# Designing a nanobody against an oxygenase ferredoxin

This site on the non-heme iron oxygenase ferredoxin subunit from Pseudomonadota mixes acidic side chains, exposed backbone and nonpolar patches. A binder must cover the oily parts while compensating polar groups for the water they lose.

Target sequence: MPDLTDGSWHDLAAADDVPDGDVVGRVADGTEVALYRIGDEVFATDALCTHGNANLCGGFVEPDGSIECPLHQGRFDIRSGKALCEPLEHDLRVHAVRLEGGRVLVRLHPG

Starting nanobody: QVQLVESGGGLVQAGGSLRLSCVVSGSISENTIMGWYRQAPGKQRELVAAIRYDGYTKYVDSVKGRFTISKDNAKKTVYLQMNSLKPEDTADYFCNLKHWGFVTWEVWGQGTQVTVSS

Backbone model:
């Protein structure tokens, strides 16, 4: 279990609030974070798309493990943050995730 | 402020149909997506179908061709027409509304039970 006195981990959601095949938005320490569920795994990235400032929480998780941006339907790989198609030029920042006690814990990438 | 009220669940035999309704109290704006989700006992909650404010729809593969999501903006209502129901469709069904933009938020309904008997 993470050390609960370690201020680097944020409790952002109940696991049931991140449904399989979906994306939800949360805020940790002023940073907007997108949480994704694929099967039994949860992932986290910055919520803002690197092109057009769209919020990925308005997009759709695809069966291939990508997230589609709602503005121009560009796609990112959810696990790695890698931009998968033009006009995307920059990868998403990926955050660490743990599922513990029915909660989604996130440690923000250094910034 | 915003509340969601589901209705239309019940007991139905396999092959039957049900229509779920989700009424929104409060204002619906652009940059919203409404969805139906389901959770069977001991299972994770999963997306079933979603409709975005611009009319774009998405379905999970197991319901494609059988379920239809639609909306009536004047009534502030989102529907899920469920046809050709199977026992594996048995679950609590929840309505969800998500707003995105600079501030992202969501709200859940309390759910309506659907039971499909064999």
């Amino acid at each position: 279990m993470p050390d609960l006195t370690d201020g680097s981990w944020h409790d952002l959601a109940a696991a049931d609030d991140v449904p399989d095949g979906d994306v939800v938005g949360r805020v940790a320490d002023g940073t907007e974070v997108a949480l994704y569920r694929i099967g039994d795994e949860v992932f986290a990235t910055d919520a803002l798309c690197t092109h057009g400032n769209a919020n990925l929480c308005g997009g759709f998780v695809e069966p291939d493990g990508s997230i589609e941006c709602p503005l121009h339907q560009g796609r990112f790989d959810i696990r790695s943050g890698k931009a998968l198609c033009e006009p995307l030029e920059h990868d998403l920042r990926v955050h660490a995730v743990r599922l513990e006690g029915g909660r989604v814990l996130v440690r923000l990438h250094p910034g | 402020q915003v509340q969601l009220v589901e209705s239309g669940g019940g007991l139905v035999q396999a092959g039957g149909s049900l229509r779920l309704s989700c009424v929104v109290s409060g204002s619906i704006s652009e940059n919203t997506i409404m969805g139906w989700y389901r959770q069977a006992p001991g299972k994770q909650r999963e997306l079933v179908a979603a409709i975005r404010y611009d009319g774009y729809t998405k379905y999970v593969d197991s319901v494609k061709g059988r379920f239809t999501i639609s909306k009536d903006n004047a009534k502030k209502t989102v529907y899920l027409q469920m046809n050709s129901l199977k026992p594996e469709d048995t679950a609590d069904y929840f309505c969800n509304l998500k707003h995105w933009g600079f501030v992202t938020w969501e709200v859940w309904g309390q759910g309506t039970q659907v039971t499909v008997s064999s």

All structures and outcomes here come from computational prediction, so real binding may differ. Each step mutates the template, the best nanobody so far. Numbering runs sequentially along each chain rather than by an antibody scheme.

## CDR3 and the edge of CDR2

How does the K58V, F102N, T104L variant stack up against the starting template? Far behind it in predicted binding. In the template, Lys58 lies against target Phe60 and hydrogen-bonds to the backbone of target Val61, Thr104 bonds to target Asn55, and Phe102 has no lasting partner. The variant cannot be placed reliably. Losing two polar side chains may be responsible, but no mutation is isolated.

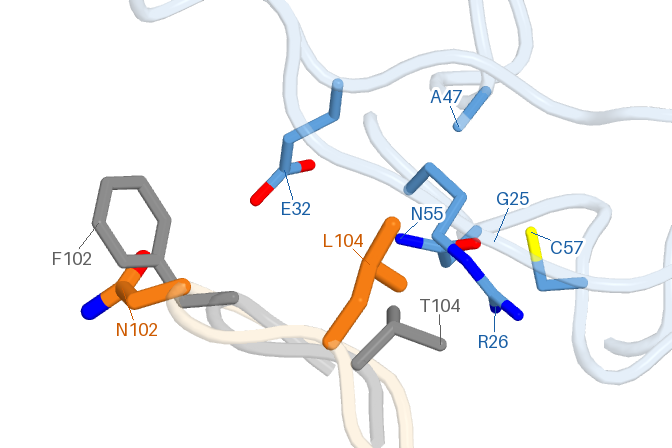
T104L and F102N near target Glu32 and Asn55, with old side chains gray, new ones orange and target residues blue. Throughout, dashed lines are the polar contacts of just the one model drawn; the discussion ignores those that don't recur across predictions.

What do G101L and V103A do to affinity? They leave it about the same in the prediction, so the template stays. Binder position 101 only grazes the target either way, while Ala103, unlike valine, settles against target Gly25 and Glu32. The nanobody shifts, gaining hydrogen bonds but losing some packing on target Gly58 and Phe60, perhaps an even trade.

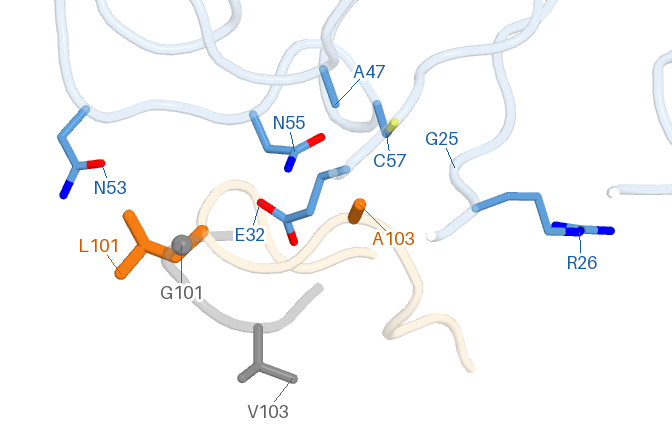
V103A and G101L near target Gly25, Glu32 and Asn55, with the old binder overlaid on the new pose.

Are K98L and T104V likely to reinforce the interaction? No, they are predicted to undermine it severely. Binder Lys98 forms a salt bridge with target Asp22 and a hydrogen bond to the backbone of target Val23. Leucine can do neither, valine lacks the hydroxyl of binder Thr104, and no dependable pose emerges.

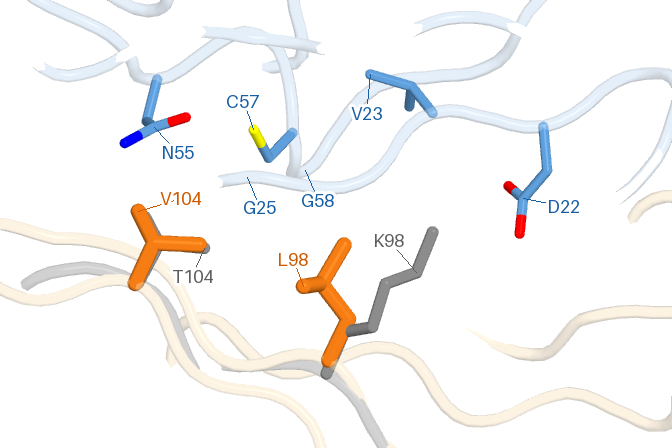
K98L and T104V overlaid on the earlier pose, near target Asp22, Val23 and Asn55.

If we make K98I alone, do we lose affinity? Yes, predicted affinity falls sharply. Isoleucine offers nothing to target Asp22 or the Val23 backbone, and the binder's placement becomes uncertain. This single mutation suggests that lysine's charged tip anchors the interface.

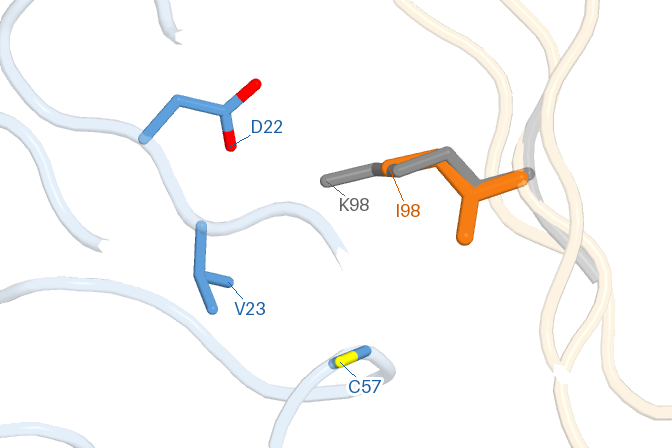
K98I overlaid on the earlier pose, near target Asp22, Val23 and Cys57.

How does predicted affinity change with F102V and V103M? It holds steady, and the template is kept. Neither binder position touches the target consistently before or after, which probably explains the tolerance.

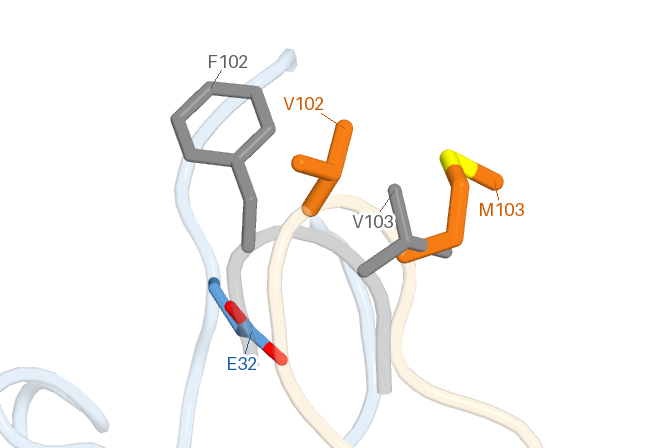
F102V and V103M near target Glu32.

## The face over target Phe60, and CDR3 beside it

True or false: the I33F, R52Q, Y56S variant and the template bind about equally? False; the variant is predicted to bind worse. All three original side chains rest on target Phe60. Enlarging one and shortening two may spoil the fit around that ring, though the variant has no trustworthy pose to inspect.

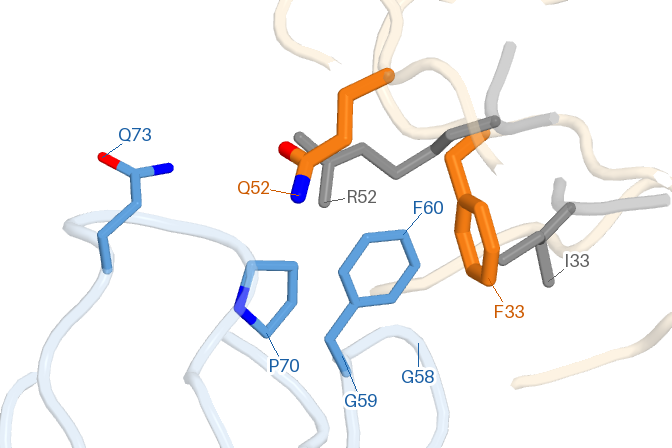
R52Q and I33F near target Gly58, Phe60 and Pro70.

Where does the K98L, F102L, T104N variant stand against the template? Far behind in computed binding. No clear pose forms. Asparagine keeps binder position 104 polar, but leucine again removes the salt bridge to target Asp22, the likeliest cause.

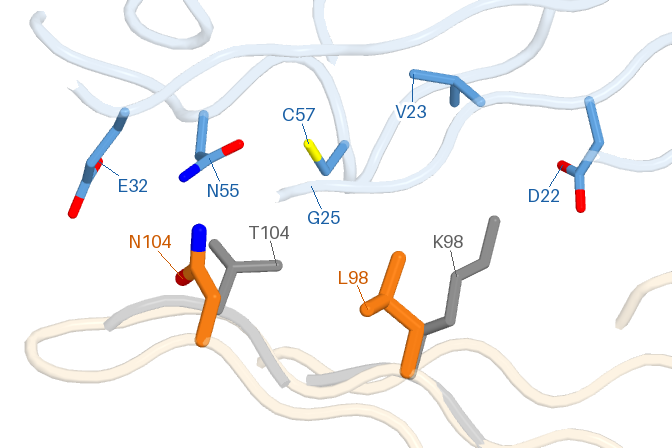
T104N and K98L overlaid on the earlier pose, near target Asp22 and Asn55.

What do R52G, Y56R and F102L do to affinity? They reduce it, according to the prediction. Binder Arg52 and Tyr56 both lean on target Phe60, and the variant cannot be positioned with confidence. Glycine removes a side chain and loosens the backbone, but the three effects cannot be separated.

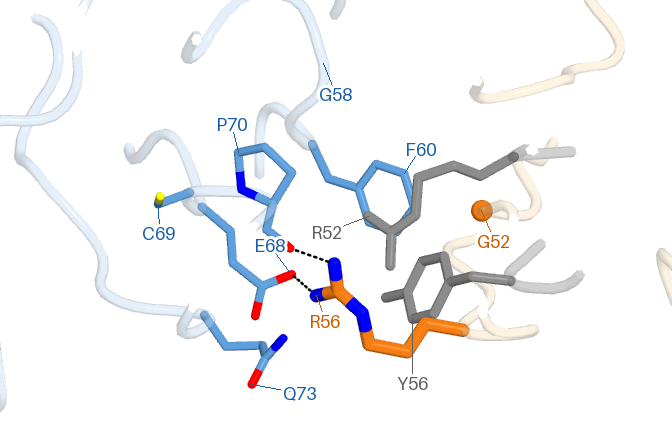
Y56R and R52G near target Phe60, Glu68 and Pro70.

Is the interaction likely to be reinforced by R52H and E106L? No, it is expected to stay much as it is, and neither mutation is kept. Binder position 52 moves from target Phe60 to Pro70, while Leu106 gives up glutamate's salt bridge with target Arg26. In the shifted pose, binder Tyr56 and Lys58 reach target Glu68, which may compensate.

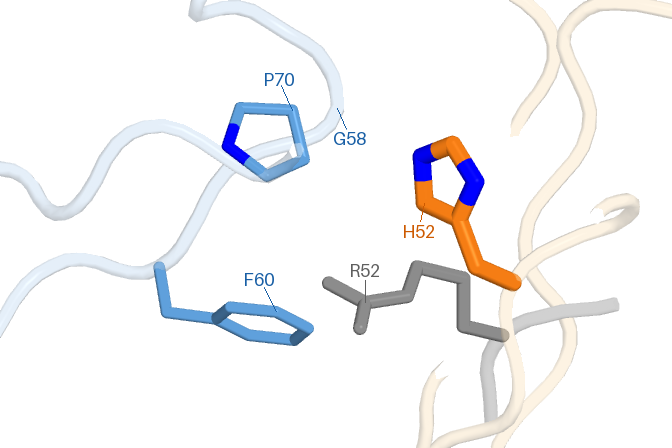
R52H near target Gly58, Phe60 and Pro70.

If we make A50L and K98L, do we lose affinity? Yes, modelled affinity drops steeply. Binder Ala50 only brushes target Phe60, and without a reliable pose it is unclear whether leucine fits there. Removing binder Lys98 from target Asp22 could explain the drop by itself.

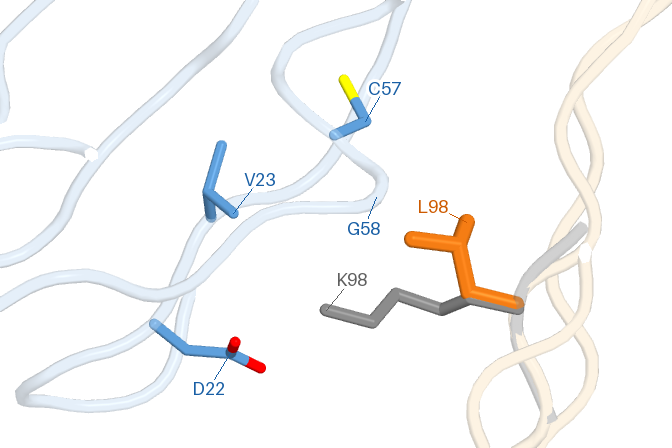
K98L overlaid on the earlier pose, near target Asp22 and Val23.

## CDR3 and CDR2 along the acidic patches

What change in predicted affinity follows W100F and E106R? It rises greatly, and this variant becomes the template. Binder Trp100 lies on target Asn55 and Gly58; the smaller Phe100 covers target Cys57 and Gly58 and makes a backbone hydrogen bond to Asn55. Binder position 106 trades its salt bridge with target Arg26 for one with Asp22, and also contacts target Val24.

Binder Arg52 and Lys98 gain hydrogen bonds to the target backbone as well. A closer fit and a second positive charge at target Asp22 may both help, but neither mutation is tested alone.

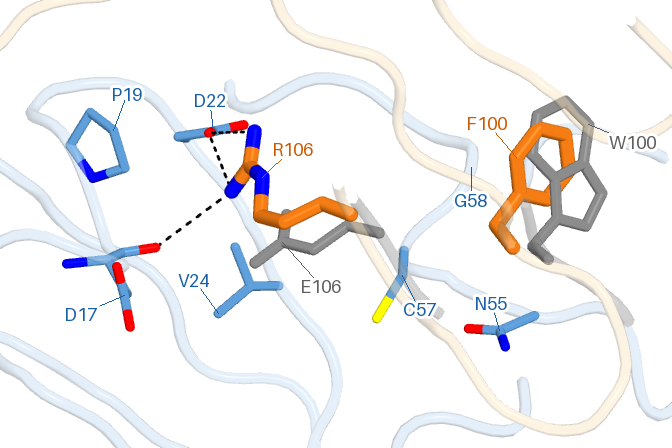
W100F and E106R near target Asp22, Val24, Cys57 and Gly58.

True or false: the Y56R variant and the template bind about equally? False; the variant is predicted to bind better and becomes the template. Binder Tyr56 rests on target Phe60, whereas arginine forms a salt bridge with target Glu68. Binder Phe100 also gains contact with target Pro70. Arginine plausibly suits its acidic neighbour, though charge need not be the whole reason.

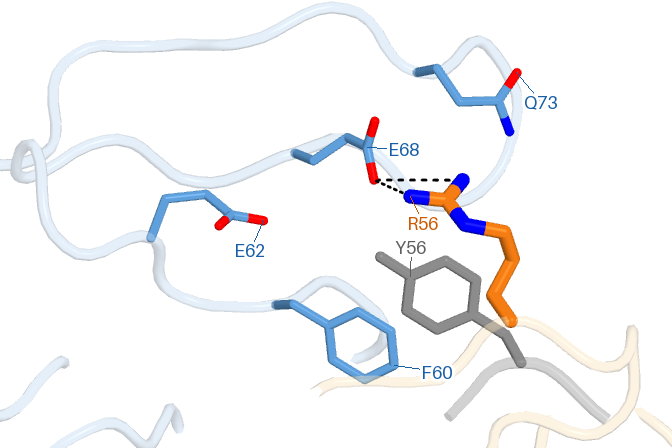
Y56R near target Phe60, Glu62 and Glu68.

How does the G101L, F102S, V103A variant compare with the template? It is far behind in predicted binding. The template's loop tip is now engaged: Gly101 and Val103 make backbone hydrogen bonds to target Asn55 and Glu32 respectively, and Val103 touches target Val27. These contacts vanish, as do bonds from binder Thr104, although Ala103 finds the backbone of target Gly25. Binder position 102 stays marginal.

Two of these mutations are neutral as a pair in the starting design, so either the engaged loop is less forgiving or the added serine matters.

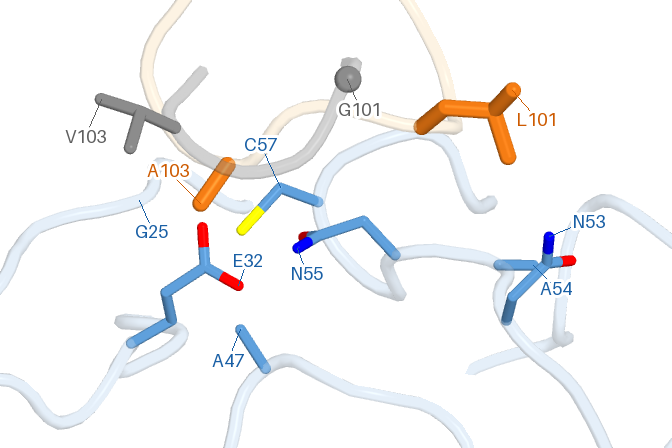
V103A and G101L near target Gly25, Glu32 and Asn55.

What do R56L, F102W and V103K do to affinity? They lower it in the model. Binder Leu56 lies on target Phe60 but cannot pair with Glu68, and Trp102 remains peripheral. Binder Lys103 loses valine's packing on target Val27 and its backbone bond to target Glu32, which may be the costlier change.

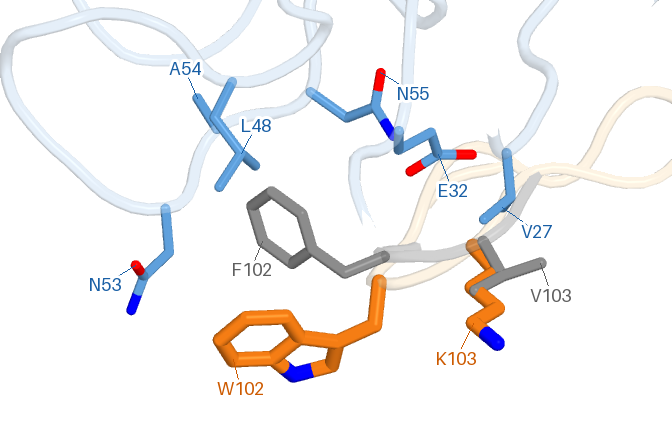
F102W and V103K near target Val27, Glu32 and Asn55.

Is R56H likely to strengthen the interaction? No, predicted binding is about level, and Arg56 stays in the template. Histidine loses the salt bridge to target Glu68 and only skims Phe60, while binder Arg52 gains packing on that ring. The bridge therefore appears replaceable.

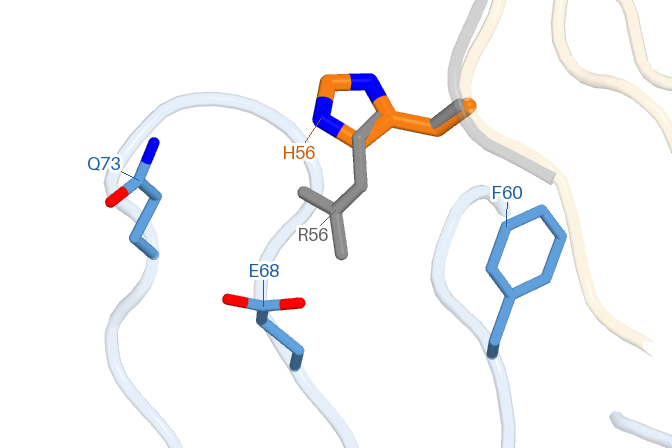
R56H near target Phe60 and Glu68.

## CDR1, CDR2 and the base of CDR3

If we make E30S, M34I and K58H, do we lose affinity? No, we are predicted to gain it, and all three enter the template. Binder His58 keeps lysine's contacts with target Phe60 and the Val61 backbone, but drops a salt bridge that the template has formed with target Glu62. Binder Arg52 gains contact with target Phe60, while binder positions 30 and 34 have no steady partners before or after. The contacts do not clearly explain the gain.

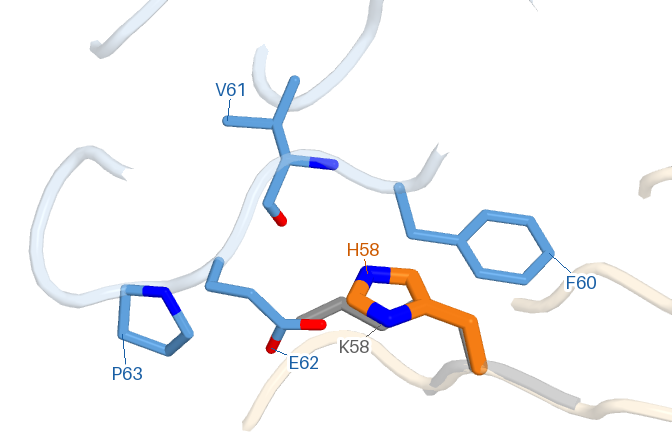
K58H near target Phe60, Val61 and Glu62.

How does predicted affinity respond to I33L and K98Q? It falls a long way. In the template, Ile33 covers target Gly58 and Phe60, and Lys98 engages target Asp22 and the backbones of Val23 and Cys57. The variant finds no convincing pose. Glutamine can donate hydrogen bonds but lacks charge, a probable cause, though leucine's shape may contribute.

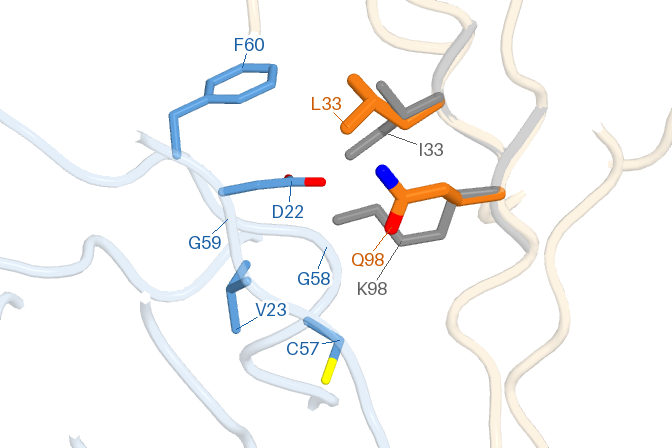
I33L and K98Q overlaid on the earlier pose, near target Asp22, Cys57 and Phe60.

True or false: the R56Y, K98D variant and the template bind about equally? False; the variant's computed binding is worse. Binder Tyr56 keeps contact with target Phe60 but has no bridge to Glu68. Binder Asp98 loses lysine's salt bridge and hydrogen bonds, scarcely reaching target Val23. The contacts leave unexplained why this setback is milder than the others that replace this lysine.

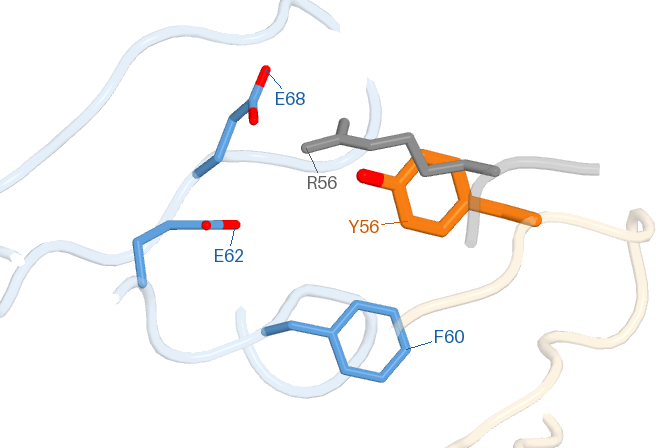
R56Y near target Phe60, Glu62 and Glu68.

## The whole interface

The best design carries E30S, M34I, Y56R, K58H, W100F and E106R. Its interface is modelled with confidence, and it is predicted to bind far better than the start.

Final sequence: QVQLVESGGGLVQAGGSLRLSCVVSGSISSNTIIGWYRQAPGKQRELVAAIRYDGRTHYVDSVKGRFTISKDNAKKTVYLQMNSLKPEDTADYFCNLKHFGFVTWRVWGQGTQVTVSS

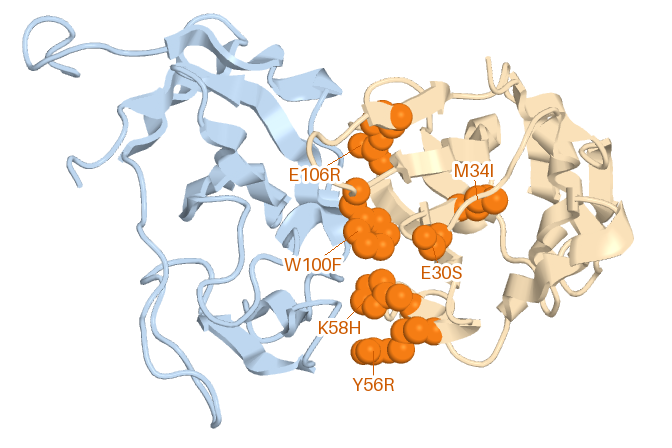
The final complex, with the target pale blue, the binder pale orange and the mutated side chains as orange spheres.

The predictions favor positive charge facing target Asp22, above all binder Lys98, joined by Arg106. They favor enclosing target Phe60 with binder Ile33, Ala50, Arg52 and His58, with arginine or histidine at 56. Binder Phe100, which arrives together with Arg106, supplies a compact ring over target Cys57, Gly58 and Pro70. In the binder's framework, Tyr37, Gln44, Arg45, Leu47 and Trp108 hold the target stretch from Pro19 to Asp22, though no step tests them.

The changes to avoid are replacing binder Lys98, remodelling several residues around target Phe60 at once, and disturbing binder Gly101, Val103 and Thr104 once that loop hydrogen-bonds to target Asn55 and Glu32.